# Substitutions in a minibinder against Gag protein

The target is Gag protein from Araneoidea, possibly a single domain of it.

Target sequence: MKKLVKNDSNTNTCQNIVNTNVNNLKLPRIEFPVFTSNYMDWISFCDLFLASVGDNSTLRDSQKLKYLKLSVKGEAATLLQSIQIANDNYQKAWNALTERYENEAEIINAALNKLVSQPVLKQESASGLRKIIDTTQQCIDTLQTLKQPVEYWDTLIIFLLKGKLDFETLCVWTLEQTNKQTKIPLSPSLNRSF

Starting binder: DDDDDDDLSEAEQQLVSLFFQAFELFEEGQLPAEILALILAKYSPDQGFNEEEFQQAFQQFEDEFPGETSEDAKRFRRIFKEALKRRQ

Backbone model:
């Protein structure tokens, strides 16, 4: 086979090591999930961790626990600090996190706090505006996952967003509002207002 | 200003309209009380509406809001007054 270039990429150490060691060493493509103890991120972390590690039948539970400990930071890491790496401790660690973070009321509160407490733009900034929009969408998606009737809140959400915009951006938005078409993928009504 | 209860600024008028819309959503079960209370207590109107305009709109809404026609109206008024206290 005329694949000496493949032989050069055949330095299996990088790919094989990455496949057998999911501990951040030389993992070039796929980032494993990280949970930083933010209630708002718990559901997303669970889905990603279970898909990549927790439901992986090729891993022993002690390996799953090792990856779980590597995947959590902050108070979550402290919660797991005393749990030793062993097969029968993975479920204990998972249950400890779930008992703490799978809390619908706290997740809703965190999403609402993030929504209303965003920094105010002092100057026109495309990156600042994108961050506000992305954060708002993230908050709404979290609330929608928890079955909150966010599709009825468009006027309220627009009010909250206008309070975070710089003067120049607010002026442009006001002119564009007459077209009733926006690029913000919140709700159909809210997108039309933007 | 003295005989100008109806001379709310455009910003204050928009806020009063928003407060009545929030009541409609609350009455229809489409805005939970905890969400309403958090938003009213924590929102900082640094752009578009200063704190004075926000408080004036609160007062105008409270003056126009009857508050005693239904259990939802009584509960909304209680949440609204509590939020106003927290902003002081």
């Amino acid at each position: 086979m005329k694949k000496l270039v493949k032989n050069d990429s055949n330095t299996n150490t990088c790919q094989n090591i990455v496949n057998t060691n999911v501990n951040n060493l030389k993992l070039p493509r796929i980032e494993f999930p990280v949970f930083t103890s933010n209630y708002m991120d718990w559901i997303s972390f669970c889905d990603l961790f279970l898909a990549s590690v927790g439901d992986n039948s090729t891993l022993r539970d002690s390996q799953k626990l090792k990856y779980l400990k590597l995947s959590v930071k902050g108070e979550a890491a402290t919660l797991l600090q005393s749990i030793q790496i062993a097969n029968d401790n993975y479920q204990k660690a998972w249950n400890a996190l779930t008992e703490r973070y799978e809390n619908e009321a706290e997740i809703i509160n965190a999403a609402l706090n993030k929504l209303v407490s965003q920094p105010v733009l002092k100057q026109e900034s495309a990156s600042g505006l994108r961050k506000i929009i992305d954060t708002t969408q993230q908050c709404i998606d979290t609330l929608q996952t928890l079955k909150q009737p966010v599709e009825y809140w468009d006027t309220l959400i627009i009010f909250l967003l206008k309070g975070k915009l710089d003067f120049e951006t607010l002026c442009v938005w006001t002119l564009e509002q007459t077209n009733k078409q926006t690029k913000i993928p919140l709700s159909p009504s809210l997108n039309r207002s933007f | 200003d003295d005989d100008d209860d109806d001379d709310l600024s455009e910003a204050e008028q928009q806020l009063v309209s928003l407060f009545f819309q929030a009541f409609e959503l609350f009455e229809e079960g489409q805005l939970p009380a905890e969400i309403l209370a958090l938003i009213l207590a924590k929102y900082s109107p640094d752009q578009g509406f200063n704190e004075e305009e926000f408080q004036q709109a609160f007062q105008q809404f409270e003056d126009e809001f009857p508050g005693e026609t239904s259990e939802d109206a009584k509960r909304f008024r209680r949440i609204f007054k509590e939020a106003l206290k927290r902003r002081q």

The structures and binding effects here are model predictions, and experiments might show something different.

## 1. Gln30Arg, Ile35Phe, Lys42Gln

In the binder, loop residue Gln30 rests on target Tyr152 and makes a backbone hydrogen bond with Trp153. On helix 2, Ile35 contacts target Leu112 and Trp153, while Lys42 grazes Asn113 and Val116.

Predicted affinity is higher, and this mutant becomes the current lead. In a shifted pose, Arg30 adds target Pro149, Phe35 extends to Leu115, Val116 and Leu160, and Gln42 lies against Val116 and hydrogen-bonds to Lys164. The ring probably fills a hydrophobic hollow better, and glutamine avoids a positive charge near Lys164, but their contributions cannot be separated.

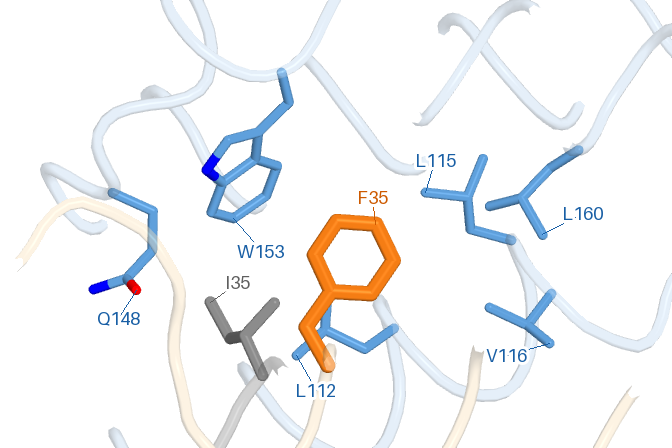
Ile35Phe near target Leu112, Leu115, Val116, Trp153 and Leu160, with the old side chain gray, the new one orange and target residues blue. These views use one predicted model apiece and draw its polar contacts as dashes; a bond that most other predictions lack is treated as absent in the text.

## 2. Gln14Asn, Leu25Glu, Gln42Glu

On binder helix 1, Gln14 has no lasting contact and Leu25 touches target Tyr152. Gln42 meets target Val116 and Lys164.

The mutant ranks worse and is set aside. Asn14 stays free and Glu25 still touches Tyr152. Glu42 keeps Val116 but loses the hydrogen bond to Lys164 without forming a salt bridge, so its charge may be poorly compensated.

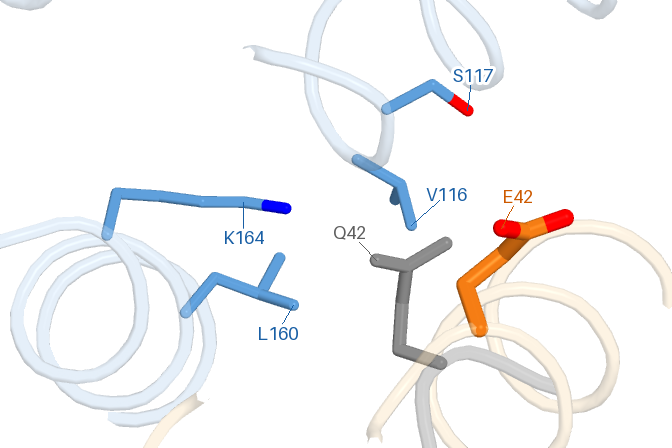
Gln42Glu with target Val116, Ser117, Leu160 and Lys164.

## 3. Arg30His, Leu31Trp, Gln42Arg

Binder Arg30 engages target Pro149, Tyr152 and Trp153, its loop neighbor Leu31 touches Leu156, and Gln42 bonds to Lys164.

These substitutions are predicted to impair binding severely and are dropped. No reliable pose emerges, so crowding by Trp31 or repulsion between Arg42 and target Lys164 can only be conjectured.

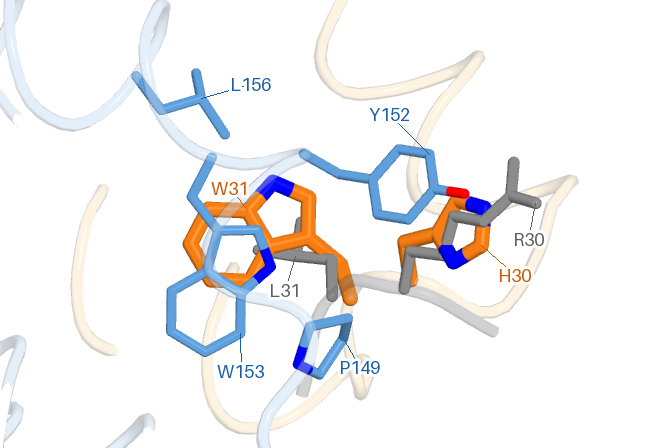
Arg30His and Leu31Trp with target Pro149, Tyr152, Trp153 and Leu156.

## 4. Leu18Phe, Phe35Leu, Gln42Trp

Leu18, on binder helix 1, lies against target Leu156 and Phe159. Phe35 fills the hollow around target Leu115, and Gln42 meets Val116 and Lys164.

The modelled interaction gets much weaker, and the current lead stands. The pose shifts, with Phe18 keeping the same partners but Leu35 retaining only target Leu112 and Trp153. Trp42 gains Ser117 and gives up the Lys164 bond. An underfilled hollow and extra bulk beside it could both contribute.

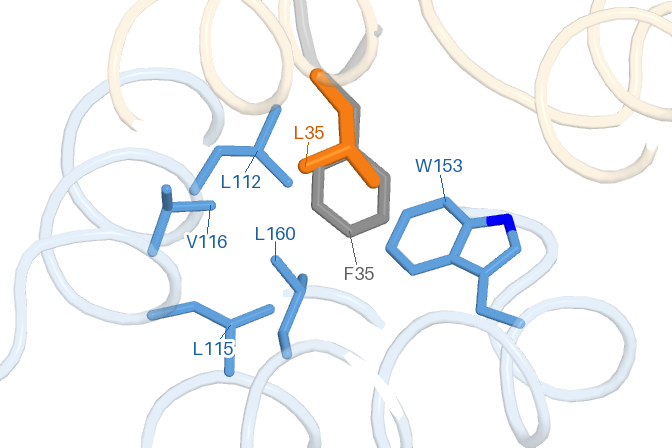
Phe35Leu with target Leu112, Leu115, Val116, Trp153 and Leu160.

## 5. Phe20His, Tyr43Val

Phe20, on binder helix 1, has no stable target partner. Tyr43, on helix 2, leans on target Phe159.

Predicted binding is improved, making this the current lead. His20 remains free, Val43 keeps Phe159, and binder Gln47 now reaches target Gly163. A smaller side chain may let helix 2 settle closer, although an indirect effect of His20 is possible.

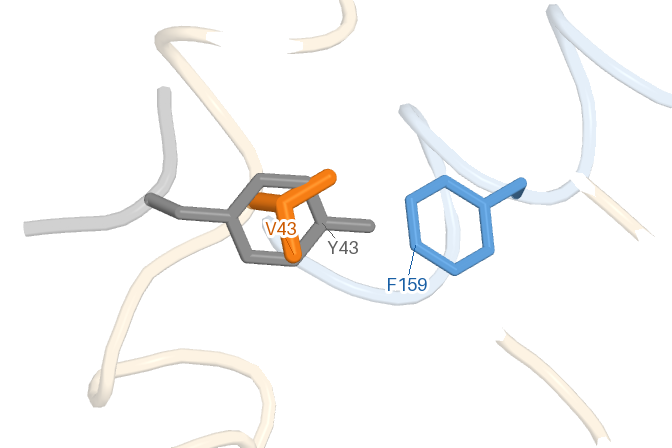
Tyr43Val beside target Phe159.

## 6. Phe65Leu, Glu68Pro

Both binder residues lie in a loop with no persistent target contact.

Predicted binding is essentially unchanged, and neither substitution is kept. The new residues also stay clear of the target, which probably explains the tolerance.

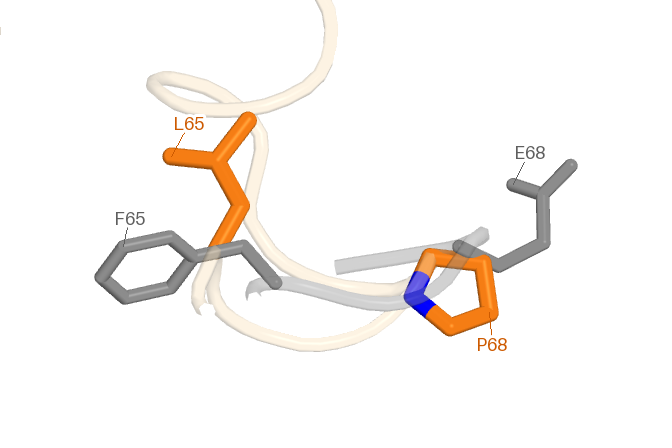
Phe65Leu and Glu68Pro, with no target residue near enough to draw.

## 7. Leu15Lys, Gln47Gly

Binder Leu15, on helix 1, and Gln47, on helix 2, both touch target Phe159, and Gln47 also meets Gly163.

Predicted affinity is lower, so the current lead stays. Neither new residue holds a contact, and binder Phe49 loses target Phe159 as well. Uncovering this aromatic ring is a likely cost, and glycine may also loosen the helix.

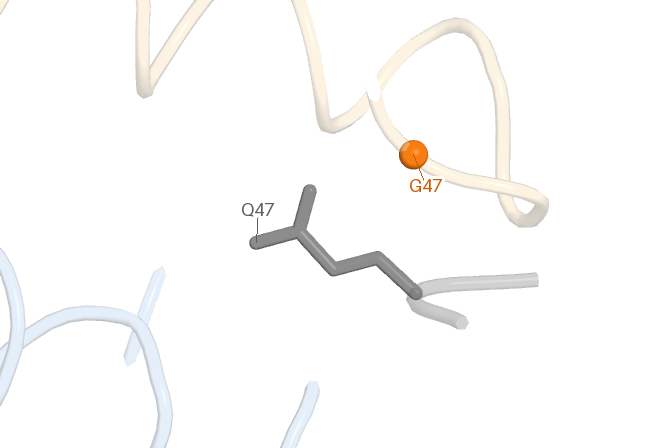
Gln47Gly, with the old binder laid onto the new pose and no target residue near enough to draw.

## 8. Ser17Ala, Ile39Leu, Pro45Lys

Ile39, on binder helix 2, contacts target Leu156 and Leu160. Ser17 on helix 1 and Pro45 on helix 2 have no regular partners.

This mutant ranks better and takes over as the current lead. Leu39 keeps the same partners, and Ala17 and Lys45 stay free. Elsewhere, binder Gln14 gains target Phe159, Val43 gains Leu160 and Asp46 gains Lys164, while some contacts lapse, including Gln42's bond to Lys164. All the new residues favor helices more than their predecessors, which may improve the seating.

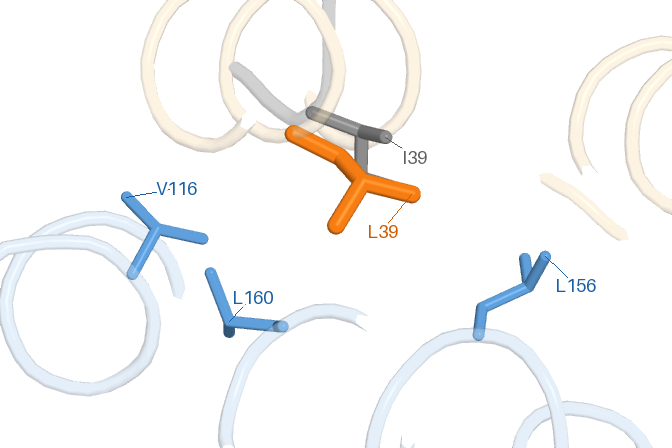
Ile39Leu with target Val116, Leu156 and Leu160.

## 9. Leu25Glu, Gln60Ala, Gly67Asp

Binder Leu25 rests on target Tyr152 and Leu156. Gln60, on helix 3, and loop residue Gly67 make no lasting contact.

Predicted affinity hardly moves, and the mutant is not adopted. Glu25 only brushes Tyr152, and the other sites remain free. Binder Gln21 picks up target Leu156 and Leu31 picks up Trp153, perhaps offsetting the loss.

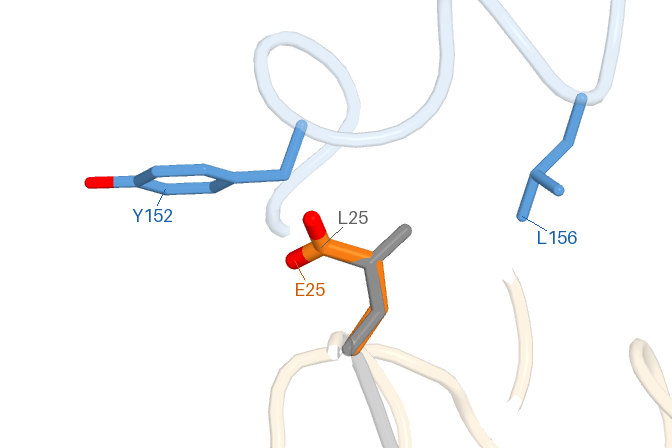
Leu25Glu with target Tyr152 and Leu156.

## 10. Pro32Val, Leu38Val

Binder loop residue Pro32 sits against target Trp153. Leu38, on helix 2, spans target Leu112, Asn113 and Val116.

Predicted binding is sharply reduced, and both substitutions are discarded. Val32 still touches Trp153, but Val38 reaches only Val116. Valine seems too short here, though losing proline's rigidity could also matter.

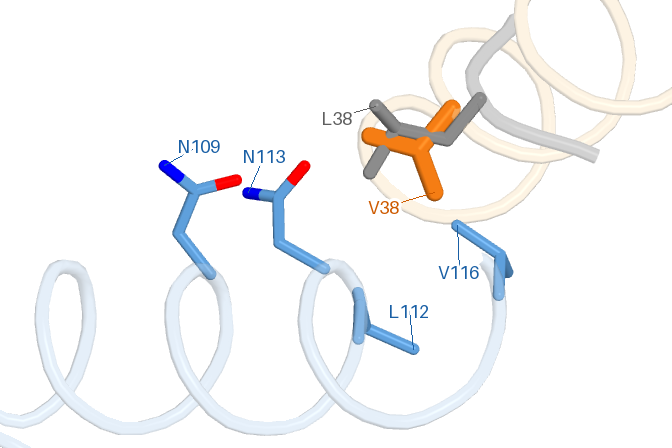
Leu38Val with target Asn109, Leu112, Asn113 and Val116.

## 11. Asp2Asn, Leu25Glu, Leu84Val

Binder Leu25 contacts target Tyr152 and Leu156, whereas Asp2, near the N-terminus, and Leu84, on helix 4, have no steady partners.

The mutant ranks about level with the current lead, which is retained. Only Glu25 touches the target, again faintly at Tyr152. This suggests that leucine at 25 is dispensable.

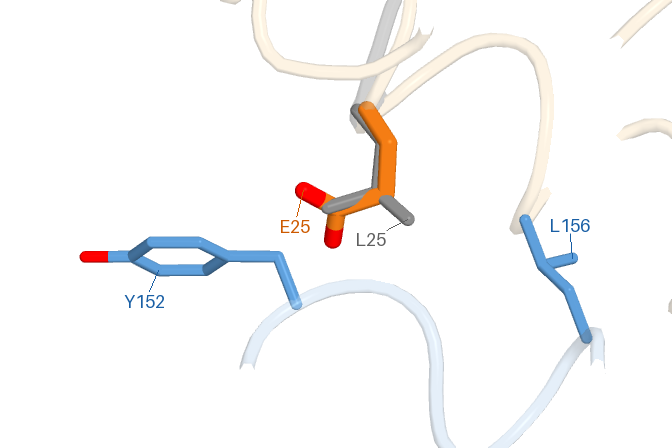
Leu25Glu near target Tyr152 and Leu156.

## 12. Leu25Gln, Leu38Lys, Thr69Asp

Binder Leu25 meets target Tyr152 and Leu156, and Leu38 covers Leu112, Asn113 and Val116. Loop residue Thr69 has no stable contact.

The modelled interaction is about as strong as before, and nothing is carried forward. Gln25 skims Tyr152 and Asp69 stays free. Lys38 preserves leucine's contacts and hydrogen-bonds to target Asn109 and Asn113. Its long aliphatic stem apparently supplies the reach that valine lacks.

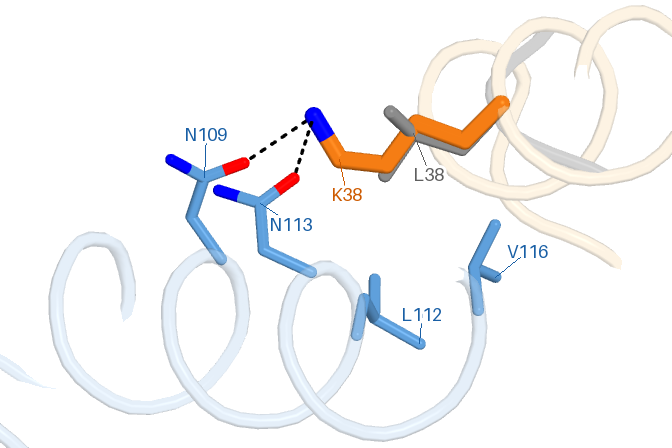
Leu38Lys with target Asn109, Leu112, Asn113 and Val116.

## 13. Leu15Val, Phe35Trp, Gln42Lys

Binder Leu15 now only grazes target Phe159. Phe35 contacts target Leu112, Leu115, Val116 and Trp153, and Gln42 lies on Val116 and Leu160.

Predicted affinity is far lower, leaving the current lead in place. Val15 meets Phe159 and Trp35 adds Leu160, but Lys42 brings a positive charge close to target Lys164. Binder Asp46 loses its packing against Lys164, and Gln47 loses Phe159. Charge repulsion, an oversized ring or both may be responsible.

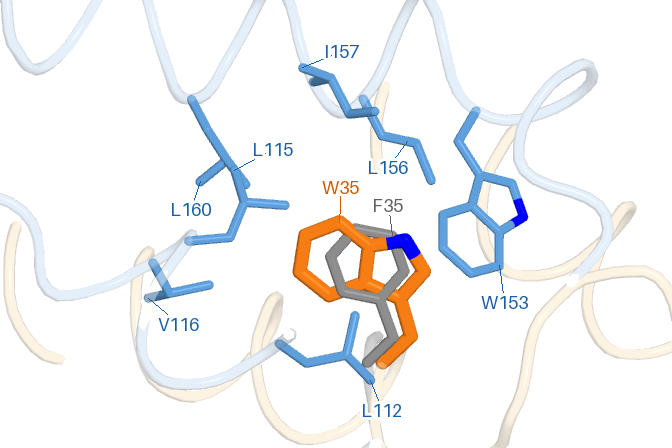
Phe35Trp with target Leu112, Leu115, Val116, Trp153 and Leu160.

## 14. Arg30Gln, Phe35Leu, Val43Tyr

Binder Arg30 engages target Pro149, Tyr152 and Trp153, Phe35 occupies the hollow, and Val43 touches Phe159 and Leu160.

The mutant ranks much worse and is abandoned. Gln30 loses target Pro149, Leu35 loses Leu115 and Val116, and Tyr43 loses Leu160. Packing thins across the interface, probably explaining the drop, with no single substitution isolated.

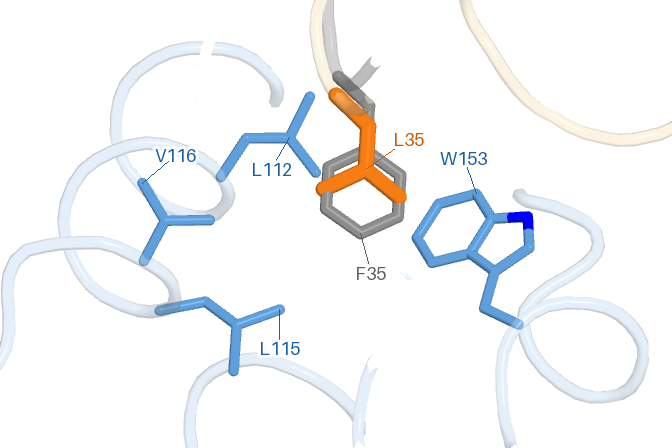
Phe35Leu among target Leu112, Leu115, Val116 and Trp153.

## 15. Leu15Tyr, Ala22Ile, Asp46Met

On binder helix 1, Leu15 brushes target Phe159 and Ala22 brushes Leu156. Asp46, on helix 2, touches target Val120 and Gly163 and forms a salt bridge with Lys164.

The substitutions are predicted to impair binding and are not kept. Tyr15 and Ile22 make firmer contact, while Met46 lies on target Phe159, Leu160 and Gly163. The added hydrophobic packing may not repay the lost salt bridge.

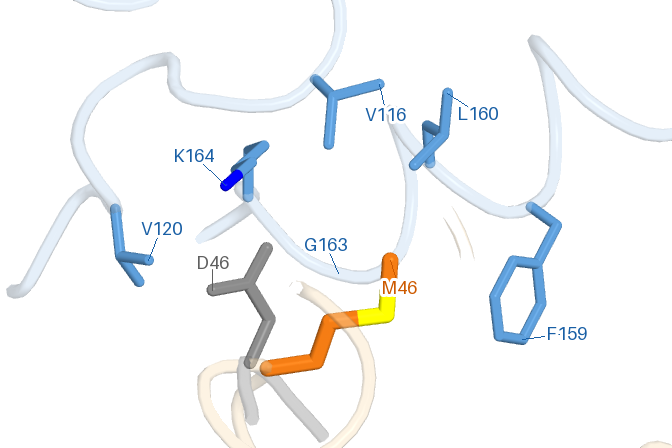
Asp46Met with target Val120, Phe159, Leu160, Gly163 and Lys164.

## 16. Ala22Val, Val43Leu, Gln47Ser

Binder Ala22 is just within reach of target Leu156, and Val43 touches Phe159 and Leu160. Gln47 rests on target Phe159 and Gly163 and hydrogen-bonds to the Phe159 backbone.

The modelled interaction gets weaker, so the current lead holds. Val22 meets Leu156, but binder Leu18 and Leu31 lose it. Leu43 gives up target Leu160, and Ser47 has no lasting contact. Serine is probably too short, and the larger residues may displace their neighbors.

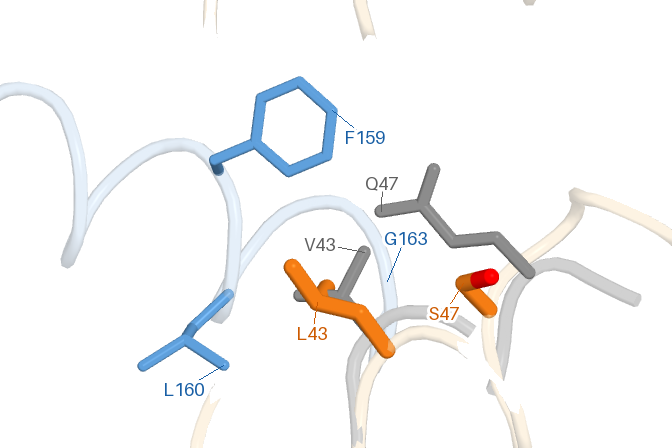
Val43Leu and Gln47Ser with target Phe159, Leu160 and Gly163.

## 17. Ala22Gln, Leu25Gln, Gln42Asp

Binder Ala22 and Leu25 border target Leu156, with Leu25 also on Tyr152. Gln42 covers target Val116 and Leu160.

Predicted binding is greatly reduced, and the mutant is set aside. There is no dependable pose to interpret. Since mutant 12 tolerates Gln25, suspicion falls on Gln22 and Asp42, which put polar groups against hydrophobic surface.

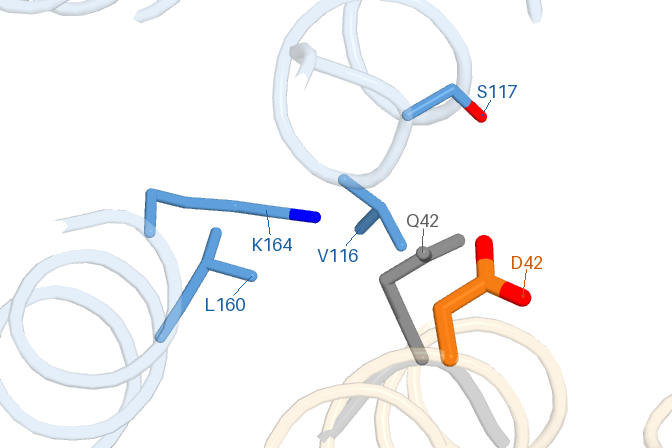
Gln42Asp with target Val116, Ser117, Leu160 and Lys164.

## The final design

Mutant 8 is the best overall, ranking far better than the start, with a confidently predicted interface. It carries Ser17Ala, Phe20His, Gln30Arg, Ile35Phe, Ile39Leu, Lys42Gln, Tyr43Val and Pro45Lys.

Final sequence: DDDDDDDLSEAEQQLVALFHQAFELFEEGRLPAEFLALLLAQVSKDQGFNEEEFQQAFQQFEDEFPGETSEDAKRFRRIFKEALKRRQ

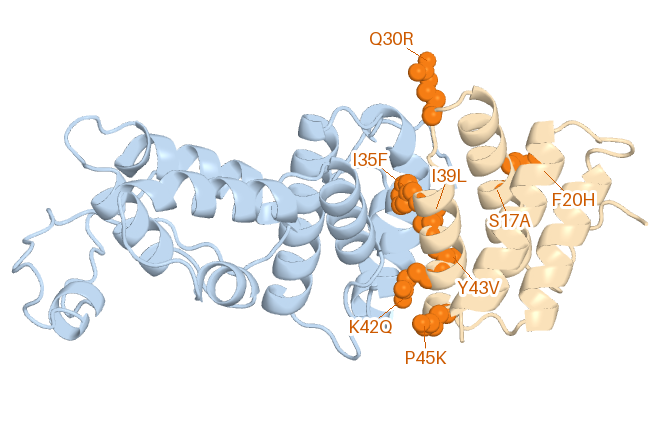
The final complex, with the target pale blue, the binder pale orange and side chains that differ from the start as orange spheres.

## What the predictions favor

The predictions favor well-fitted hydrophobic packing edged by polar contacts, though position preferences are inferred from combined substitutions. Binder Phe35 suits the hollow formed by target Leu112, Leu115, Val116 and Trp153. Binder position 38 needs the reach of leucine or lysine, while Leu18, Leu39 and a compact Val43 cover target Leu156, Phe159 and Leu160.

At the edges, binder Arg30 and Pro32 engage the region from target Pro149 to Trp153. Neutral Gln42 lies over target Val116, Asp46 pairs with Lys164, and Gln47 reaches the Phe159 backbone. Binder position 25 accepts polar residues, and the sites tested beyond helix 2 appear tolerant.

Mutants with reduced predicted binding suggest avoiding leucine or tryptophan at binder position 35, charge or bulk at 42, larger residues at 22 and 43, shorter ones at 38 and 47, and loss of the acid at 46.